The target is a DUF982 domain-containing protein from the Rhizobium/Agrobacterium group.

Target sequence: MHPNEIPKPTEIEWQPVMVTFPDGRVHKICGPLEAFEVLSCEPEDKLYLNAKLCCRLAMERKMSADKARLAFIAATLERMLKVV

Starting binder sequence: SEFYINFKDGSKEVLRKLLRRFRSEFERVIEEEEEEGEEDEEFEIVIYLIEEFIDEMEKVLKSQ

Every structure and binding effect described here is computed, and none has been measured.

We begin with two swaps in the binder, F7E and L18E. Phe7, in a loop after the binder's strand, lies against target residues Val19 through Pro22, Thr76, Arg79 and Met80. Leu18, on the binder's first helix, touches target Leu77 and Met80. The pair is expected to hurt, so we keep the starting design. Glu7 loses Met80, and Glu18 only grazes Leu77. Charges near this greasy patch are probably costly, though we cannot divide the blame.

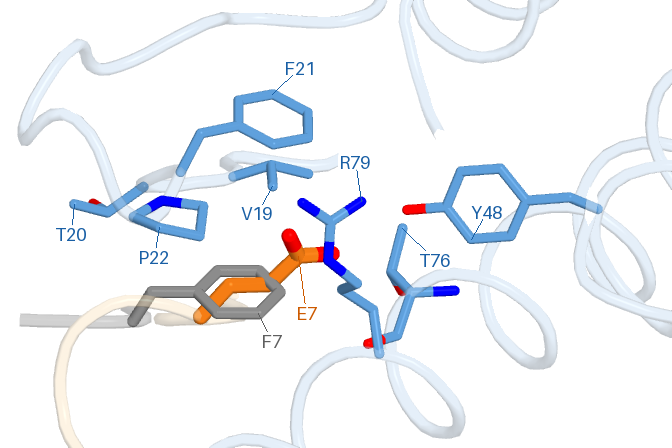
F7E near target Val19 to Pro22, Thr76 and Arg79, with the old side chain gray, the new one orange and target residues blue. Each close-up shows one of several predicted models, with close polar atoms joined by dashes; the text follows the consensus of the predictions, so the two can differ.

Next comes L15P, at a first-helix leucine resting against target Met80 and Leu81. Predicted affinity decreases. Pro15 keeps Leu81 but gives up Met80, and since proline lacks a backbone amide hydrogen, it may also unsettle the helix.

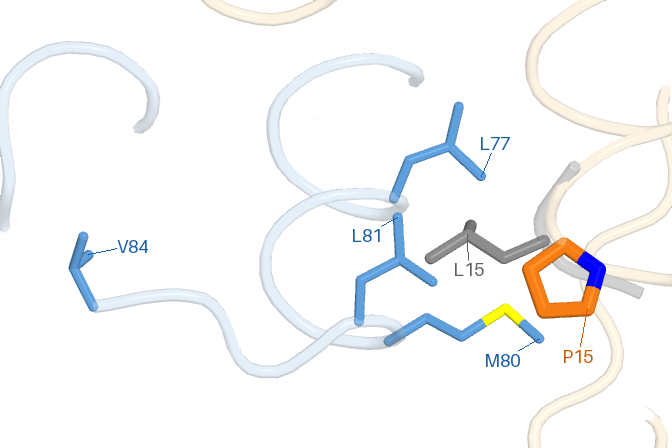
L15P with target Leu77, Met80, Leu81 and Val84.

Round three combines F7R with E56K. Phe7 has the contacts we just saw, while Glu56, on the second helix, has no lasting partner. The combination is predicted to be advantageous and becomes our working design. Arg7 retains much of the packing and the backbone hydrogen bond to target Thr20, and it adds a salt bridge to target Glu42, despite sitting near the positive Arg79. Lys56 pairs with target Glu78. Either new charge pair could account for the gain.

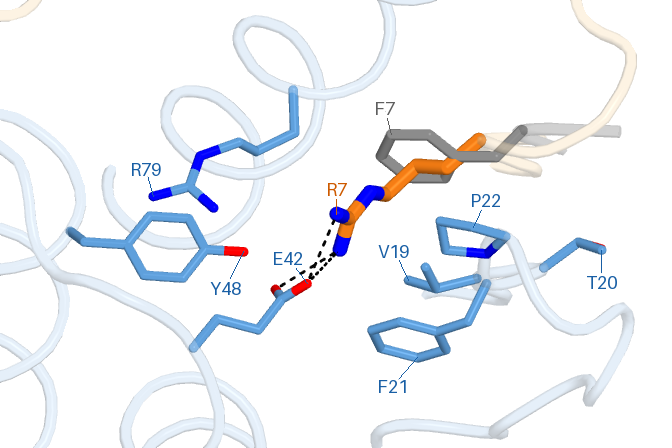
F7R with target Val19 to Pro22, Glu42, Tyr48 and Arg79.

Now we try R7F with L15F. Arg7 bridges to target Glu42, and Leu15 contacts target Leu77, Met80 and Leu81. Predicted affinity decreases sharply. Phe7 packs broadly but cannot form the salt bridge. Phe15 has the same partners as the leucine, while binder Ile5 and Val14 lose target Met80. The missing charge, the added bulk or both may be responsible.

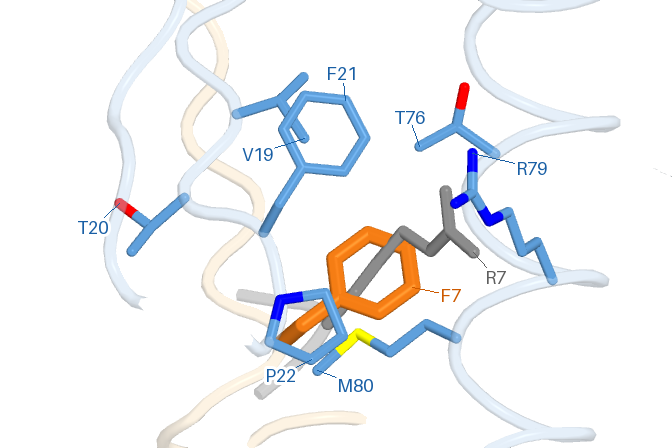
R7F with target Val19 to Pro22, Thr76, Arg79 and Met80.

N6Y changes a strand residue that leans against target Thr20. This is predicted to be very damaging. Tyr6 leaves Thr20 and merely brushes target Met80, and binder Ser1 loses its hydrogen bonds to target Gln15 and Arg69. The large ring seems to disturb how the strand sits.

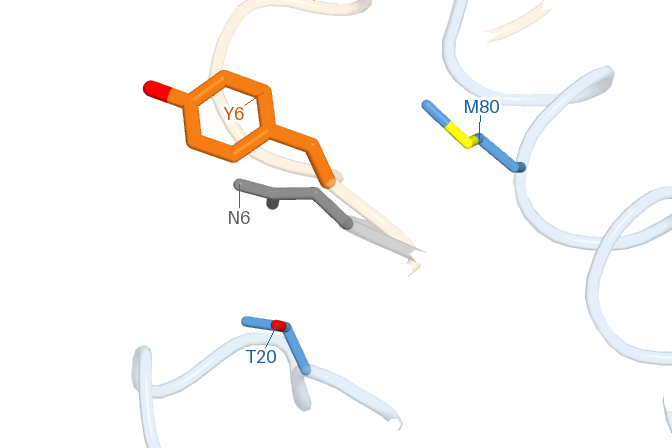
N6Y with target Thr20 and Met80.

Round six pairs N6D with R7F, replacing the asparagine beside target Thr20 and the arginine that reaches target Glu42. Together they are expected to hurt. Asp6 still touches Thr20, and Phe7 again spreads over its neighbors without the salt bridge. That loss is a plausible cause, but the new negative charge at position 6 could also contribute.

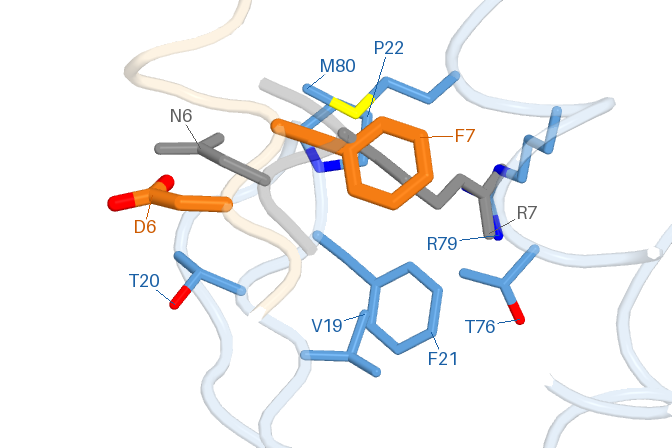
R7F and N6D with target Val19 to Pro22, Thr76, Arg79 and Met80.

With V60I, we enlarge a second-helix residue that touches target Leu81. The swap is predicted to be tolerated, with no real gain, so Val60 stays. Isoleucine meets the same leucine, and its extra carbon apparently adds little.

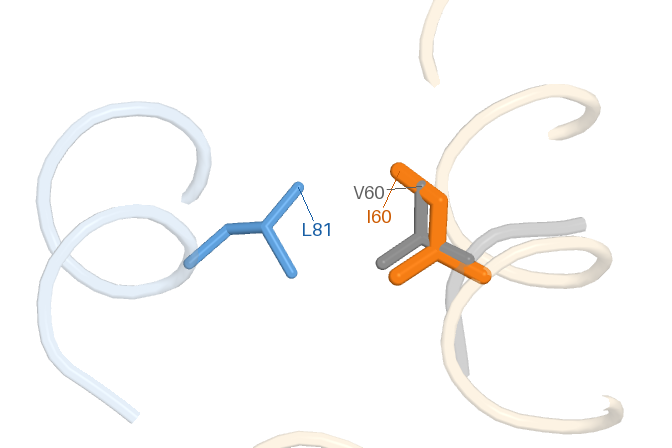
V60I with target Leu81.

Then come D40A and L49K. Asp40, in the loop between the binder's helices, forms a salt bridge with target Lys67. Leu49, on the second helix, lies against target Lys46 and Asn50. Predicted affinity decreases. Ala40 has no stable contact, and Lys49 hardly reaches Asn50. We have removed a charge pair and put a positive side chain near the target's Lys46, and either might matter.

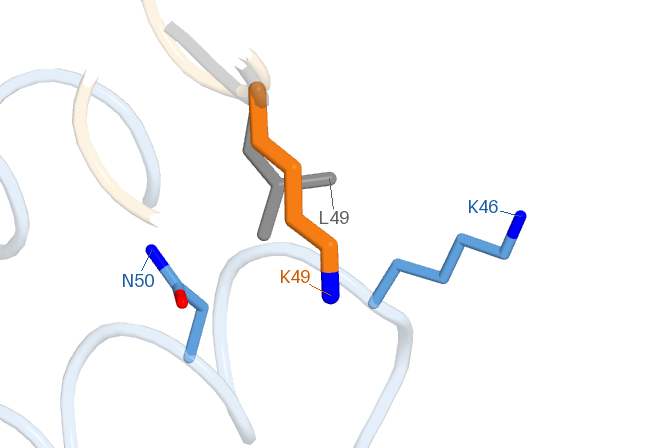
L49K with target Lys46 and Asn50.

K8R alters a loop lysine next to target Pro22. Predicted affinity is essentially unchanged, and we keep the lysine. Arg8 touches Pro22 and also target Gly24, so an added contact need not bring a benefit.

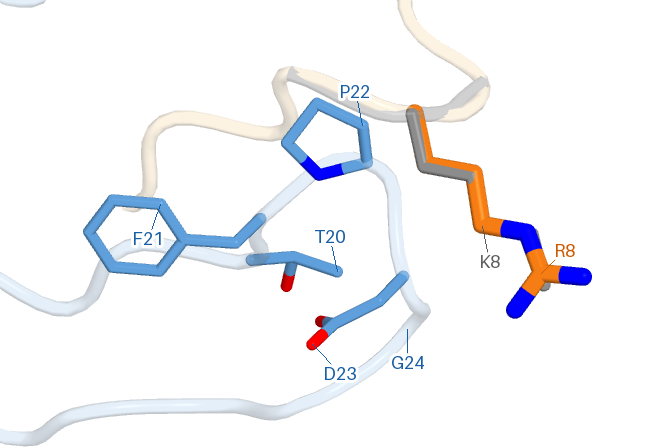
K8R with target Thr20 through Gly24.

Round ten brings F22Q and E52Q. Phe22, on the first helix, sits against target Leu70, Ile73, Ala74 and Leu77, while Glu52, on the second, pairs with target Lys46. These swaps are expected to hurt badly. The binder can no longer be placed reliably, so we have no new contacts to read. A polar amide is probably a poor match for that hydrophobic surface, although the loss of Glu52's charge may add to the harm.

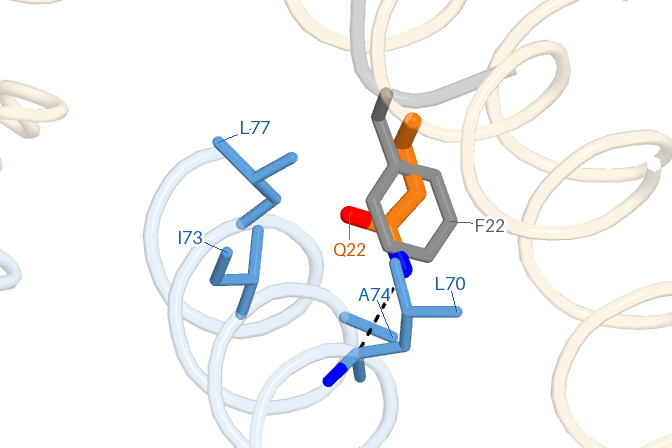
F22Q with target Leu70, Ile73, Ala74 and Leu77.

F22I changes the same phenylalanine alone, this time to another hydrophobic residue. Predicted affinity decreases steeply. Ile22 holds on to target Leu77 but loses Leu70, Ile73 and Ala74. Being greasy is apparently insufficient here, and the patch seems to need the ring's reach and breadth.

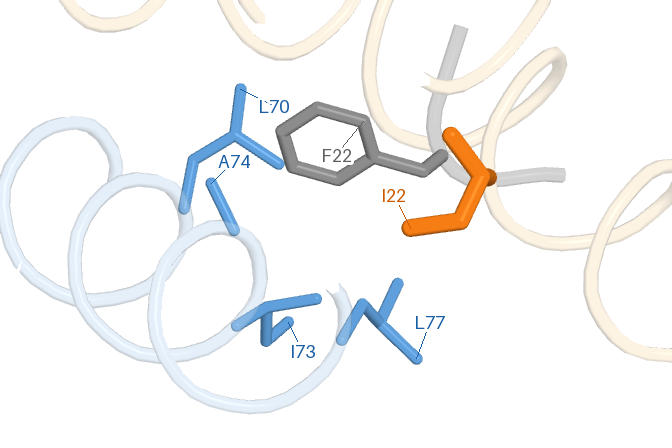
F22I with target Leu70, Ile73, Ala74 and Leu77.

Near the binder's amino terminus, E2D shortens a glutamate that only skims target Gln15. It is predicted to be neutral and is not carried forward. Asp2 makes equally faint contact with target Pro16 and Arg69, which suggests a peripheral position.

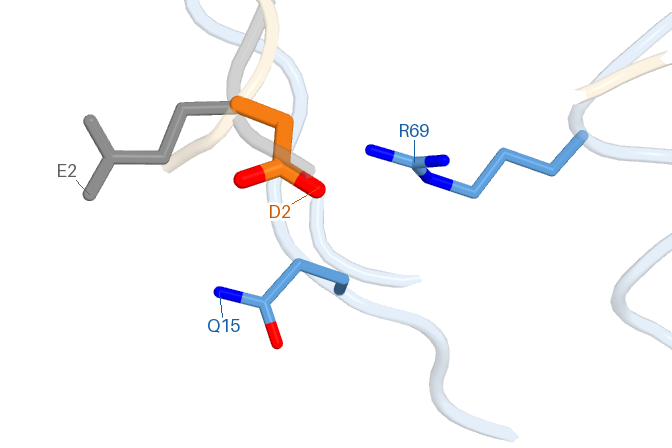
E2D with target Gln15 and Arg69.

We turn to E33N and L61E. Glu33, on the first helix, forms a salt bridge with target Lys67, and Leu61, on the second, lightly touches target Leu81. The pair is predicted to be highly damaging. Asn33 scarcely reaches Lys67, Glu61 finds no partner, and the binder shifts on the target, losing the backbone hydrogen bond between its Ile5 and target Thr20. The lost charge pair or the new charge near a hydrophobic surface could be behind the move.

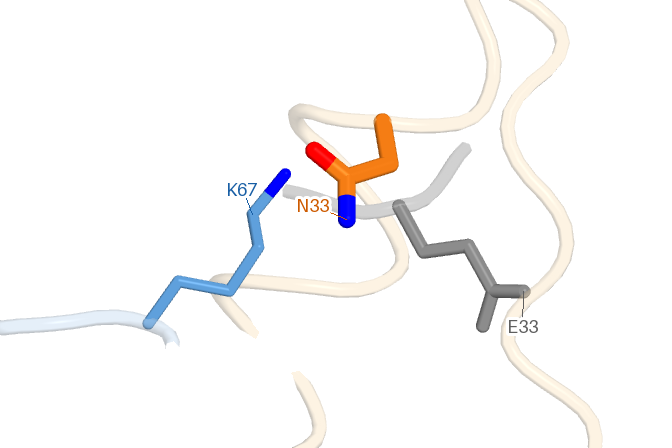
E33N with target Lys67, the old binder laid onto the new pose.

D40N takes the charge off the binder's other partner for target Lys67. This is predicted to be tolerated, without improvement, so Asp40 remains. Asn40 gives up the salt bridge and just grazes target Lys62. That bridge therefore looks dispensable, which casts more suspicion on L49K in round eight, though alanine and asparagine need not behave alike.

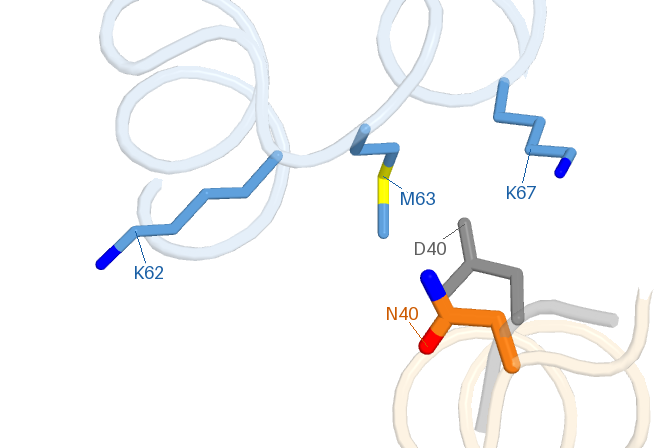
D40N with target Lys62, Met63 and Lys67.

In round fifteen, F53L replaces a second-helix ring that contacts target Leu47, Ala74, Leu77 and Glu78. The swap is expected to help, and it joins the working design. Leu53 keeps only Ala74 and Glu78. Elsewhere, binder Leu15 gains target Val84, Val29 gains Lys67 and Asp40 gains Met63, while some other contacts disappear. Perhaps the smaller side chain lets the helices settle better, but the contacts alone do not explain the gain.

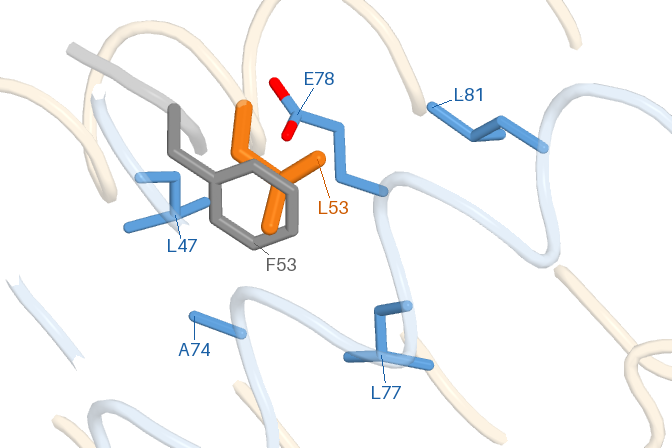
F53L with target Leu47, Ala74, Leu77, Glu78 and Leu81.

R7E reverses the charge of the loop arginine, which pairs with target Glu42 and lies against Val19, Phe21, Pro22, Thr76, Arg79 and Met80. Predicted affinity decreases greatly. Glu7 does form a salt bridge with Arg79, but it loses Glu42, Thr76 and Met80. The site appears to prefer a long, positive side chain that can pack along its length, even with a target arginine nearby.

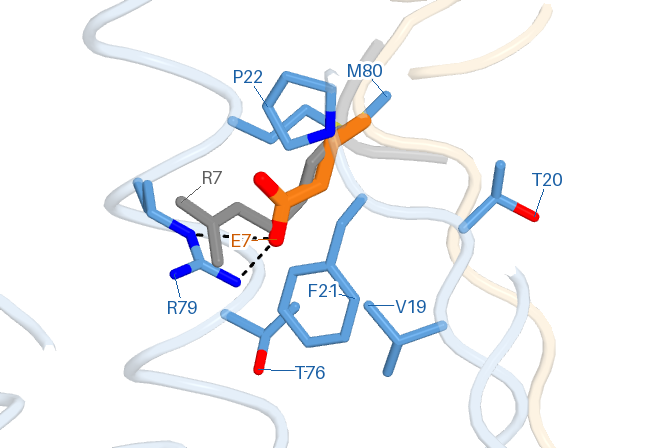
R7E with target Val19 to Pro22, Thr76, Arg79 and Met80.

I50V trims a second-helix residue touching target Leu70 and Ala74. Predicted affinity holds about level, and we retain isoleucine. Val50 keeps Leu70 and loses Ala74, while binder Glu38 and Glu52 gain salt bridges to target Lys67 and Lys46. The lost contact may be minor, or offset by such adjustments.

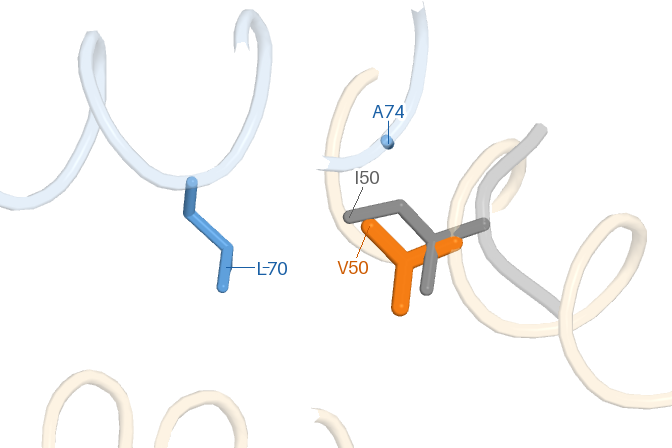
I50V with target Leu70 and Ala74.

Farther along that helix, M57I changes another neighbor of target Leu81. The predicted effect is negligible, so methionine stays. Ile57 touches the same leucine, suggesting that either hydrophobic shape can serve.

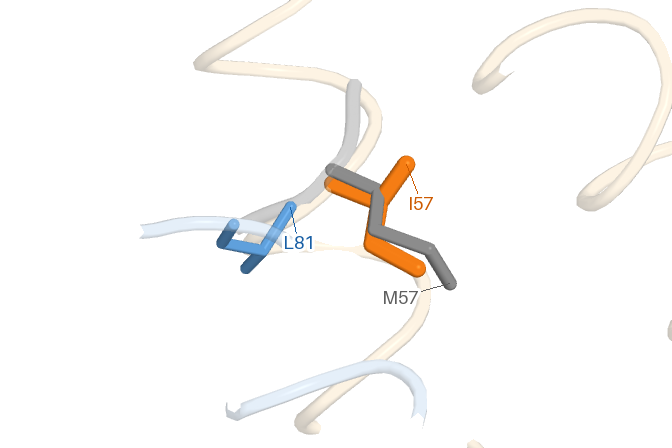
M57I with target Leu81.

Round nineteen combines N6D and V46T. Asn6 rests against target Thr20, and Val46, on the second helix, against target Asn50 and Ala71. The combination is predicted to be damaging, and we set it aside. Asp6 keeps Thr20, while Thr46 keeps Ala71 and hydrogen-bonds to Asn50. That bond may not repay the cost of taking a hydroxyl out of water. However, N6D also appeared in round six, and neither swap is tested alone.

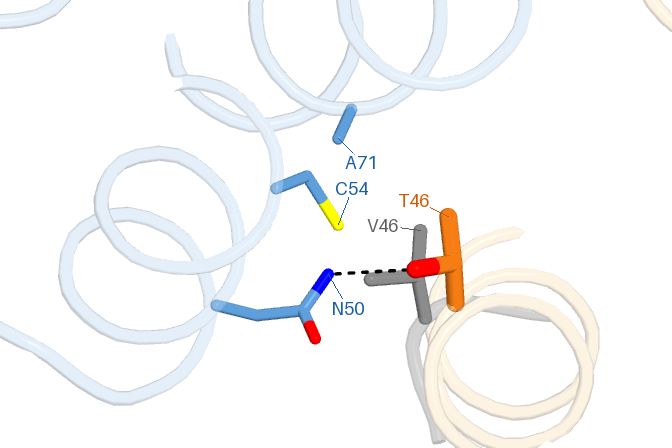
V46T with target Asn50, Cys54 and Ala71.

The best design overall is thus the one from round fifteen. It carries F7R, E56K and F53L, has a confidently modelled interface, and is predicted to bind far better than the starting design.

Final binder sequence: SEFYINRKDGSKEVLRKLLRRFRSEFERVIEEEEEEGEEDEEFEIVIYLIEELIDKMEKVLKSQ

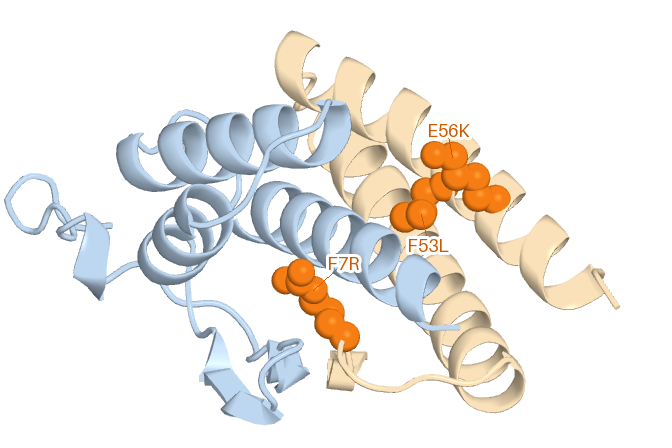
The final complex, with the target pale blue, the binder pale orange and side chains that differ from the start as orange spheres.

So what does this target want? The predictions favor a binder strand whose Phe3 and Ile5 pair through the backbone with target Met18 and Thr20, alongside helices that cover the hydrophobic surface from target Leu70 to Leu81. On the binder, they favor the broad ring of Phe22 and the smaller leucine at 53. Arginine is the preferred residue at 7, where it packs and reaches target Glu42. Lys56 arrived with it, but its bridge to target Glu78 is absent from the final model, so its own value is uncertain.

The predictions also support keeping binder Asn6 and Leu15 and, on weaker evidence from paired swaps, Leu18, Val46, Leu49, Leu61 and the acidic Glu33 facing target Lys67. Binder positions 50, 57 and 60 accept the similar hydrophobic residues tried, and 2, 8 and 40 accept conservative polar swaps.

What the predictions disfavor in the binder is a bulky ring at 6, an acid at 7, proline at 15, a smaller side chain at 22 and, more tentatively, charged or polar groups in place of the hydrophobic residues that face the target's helices.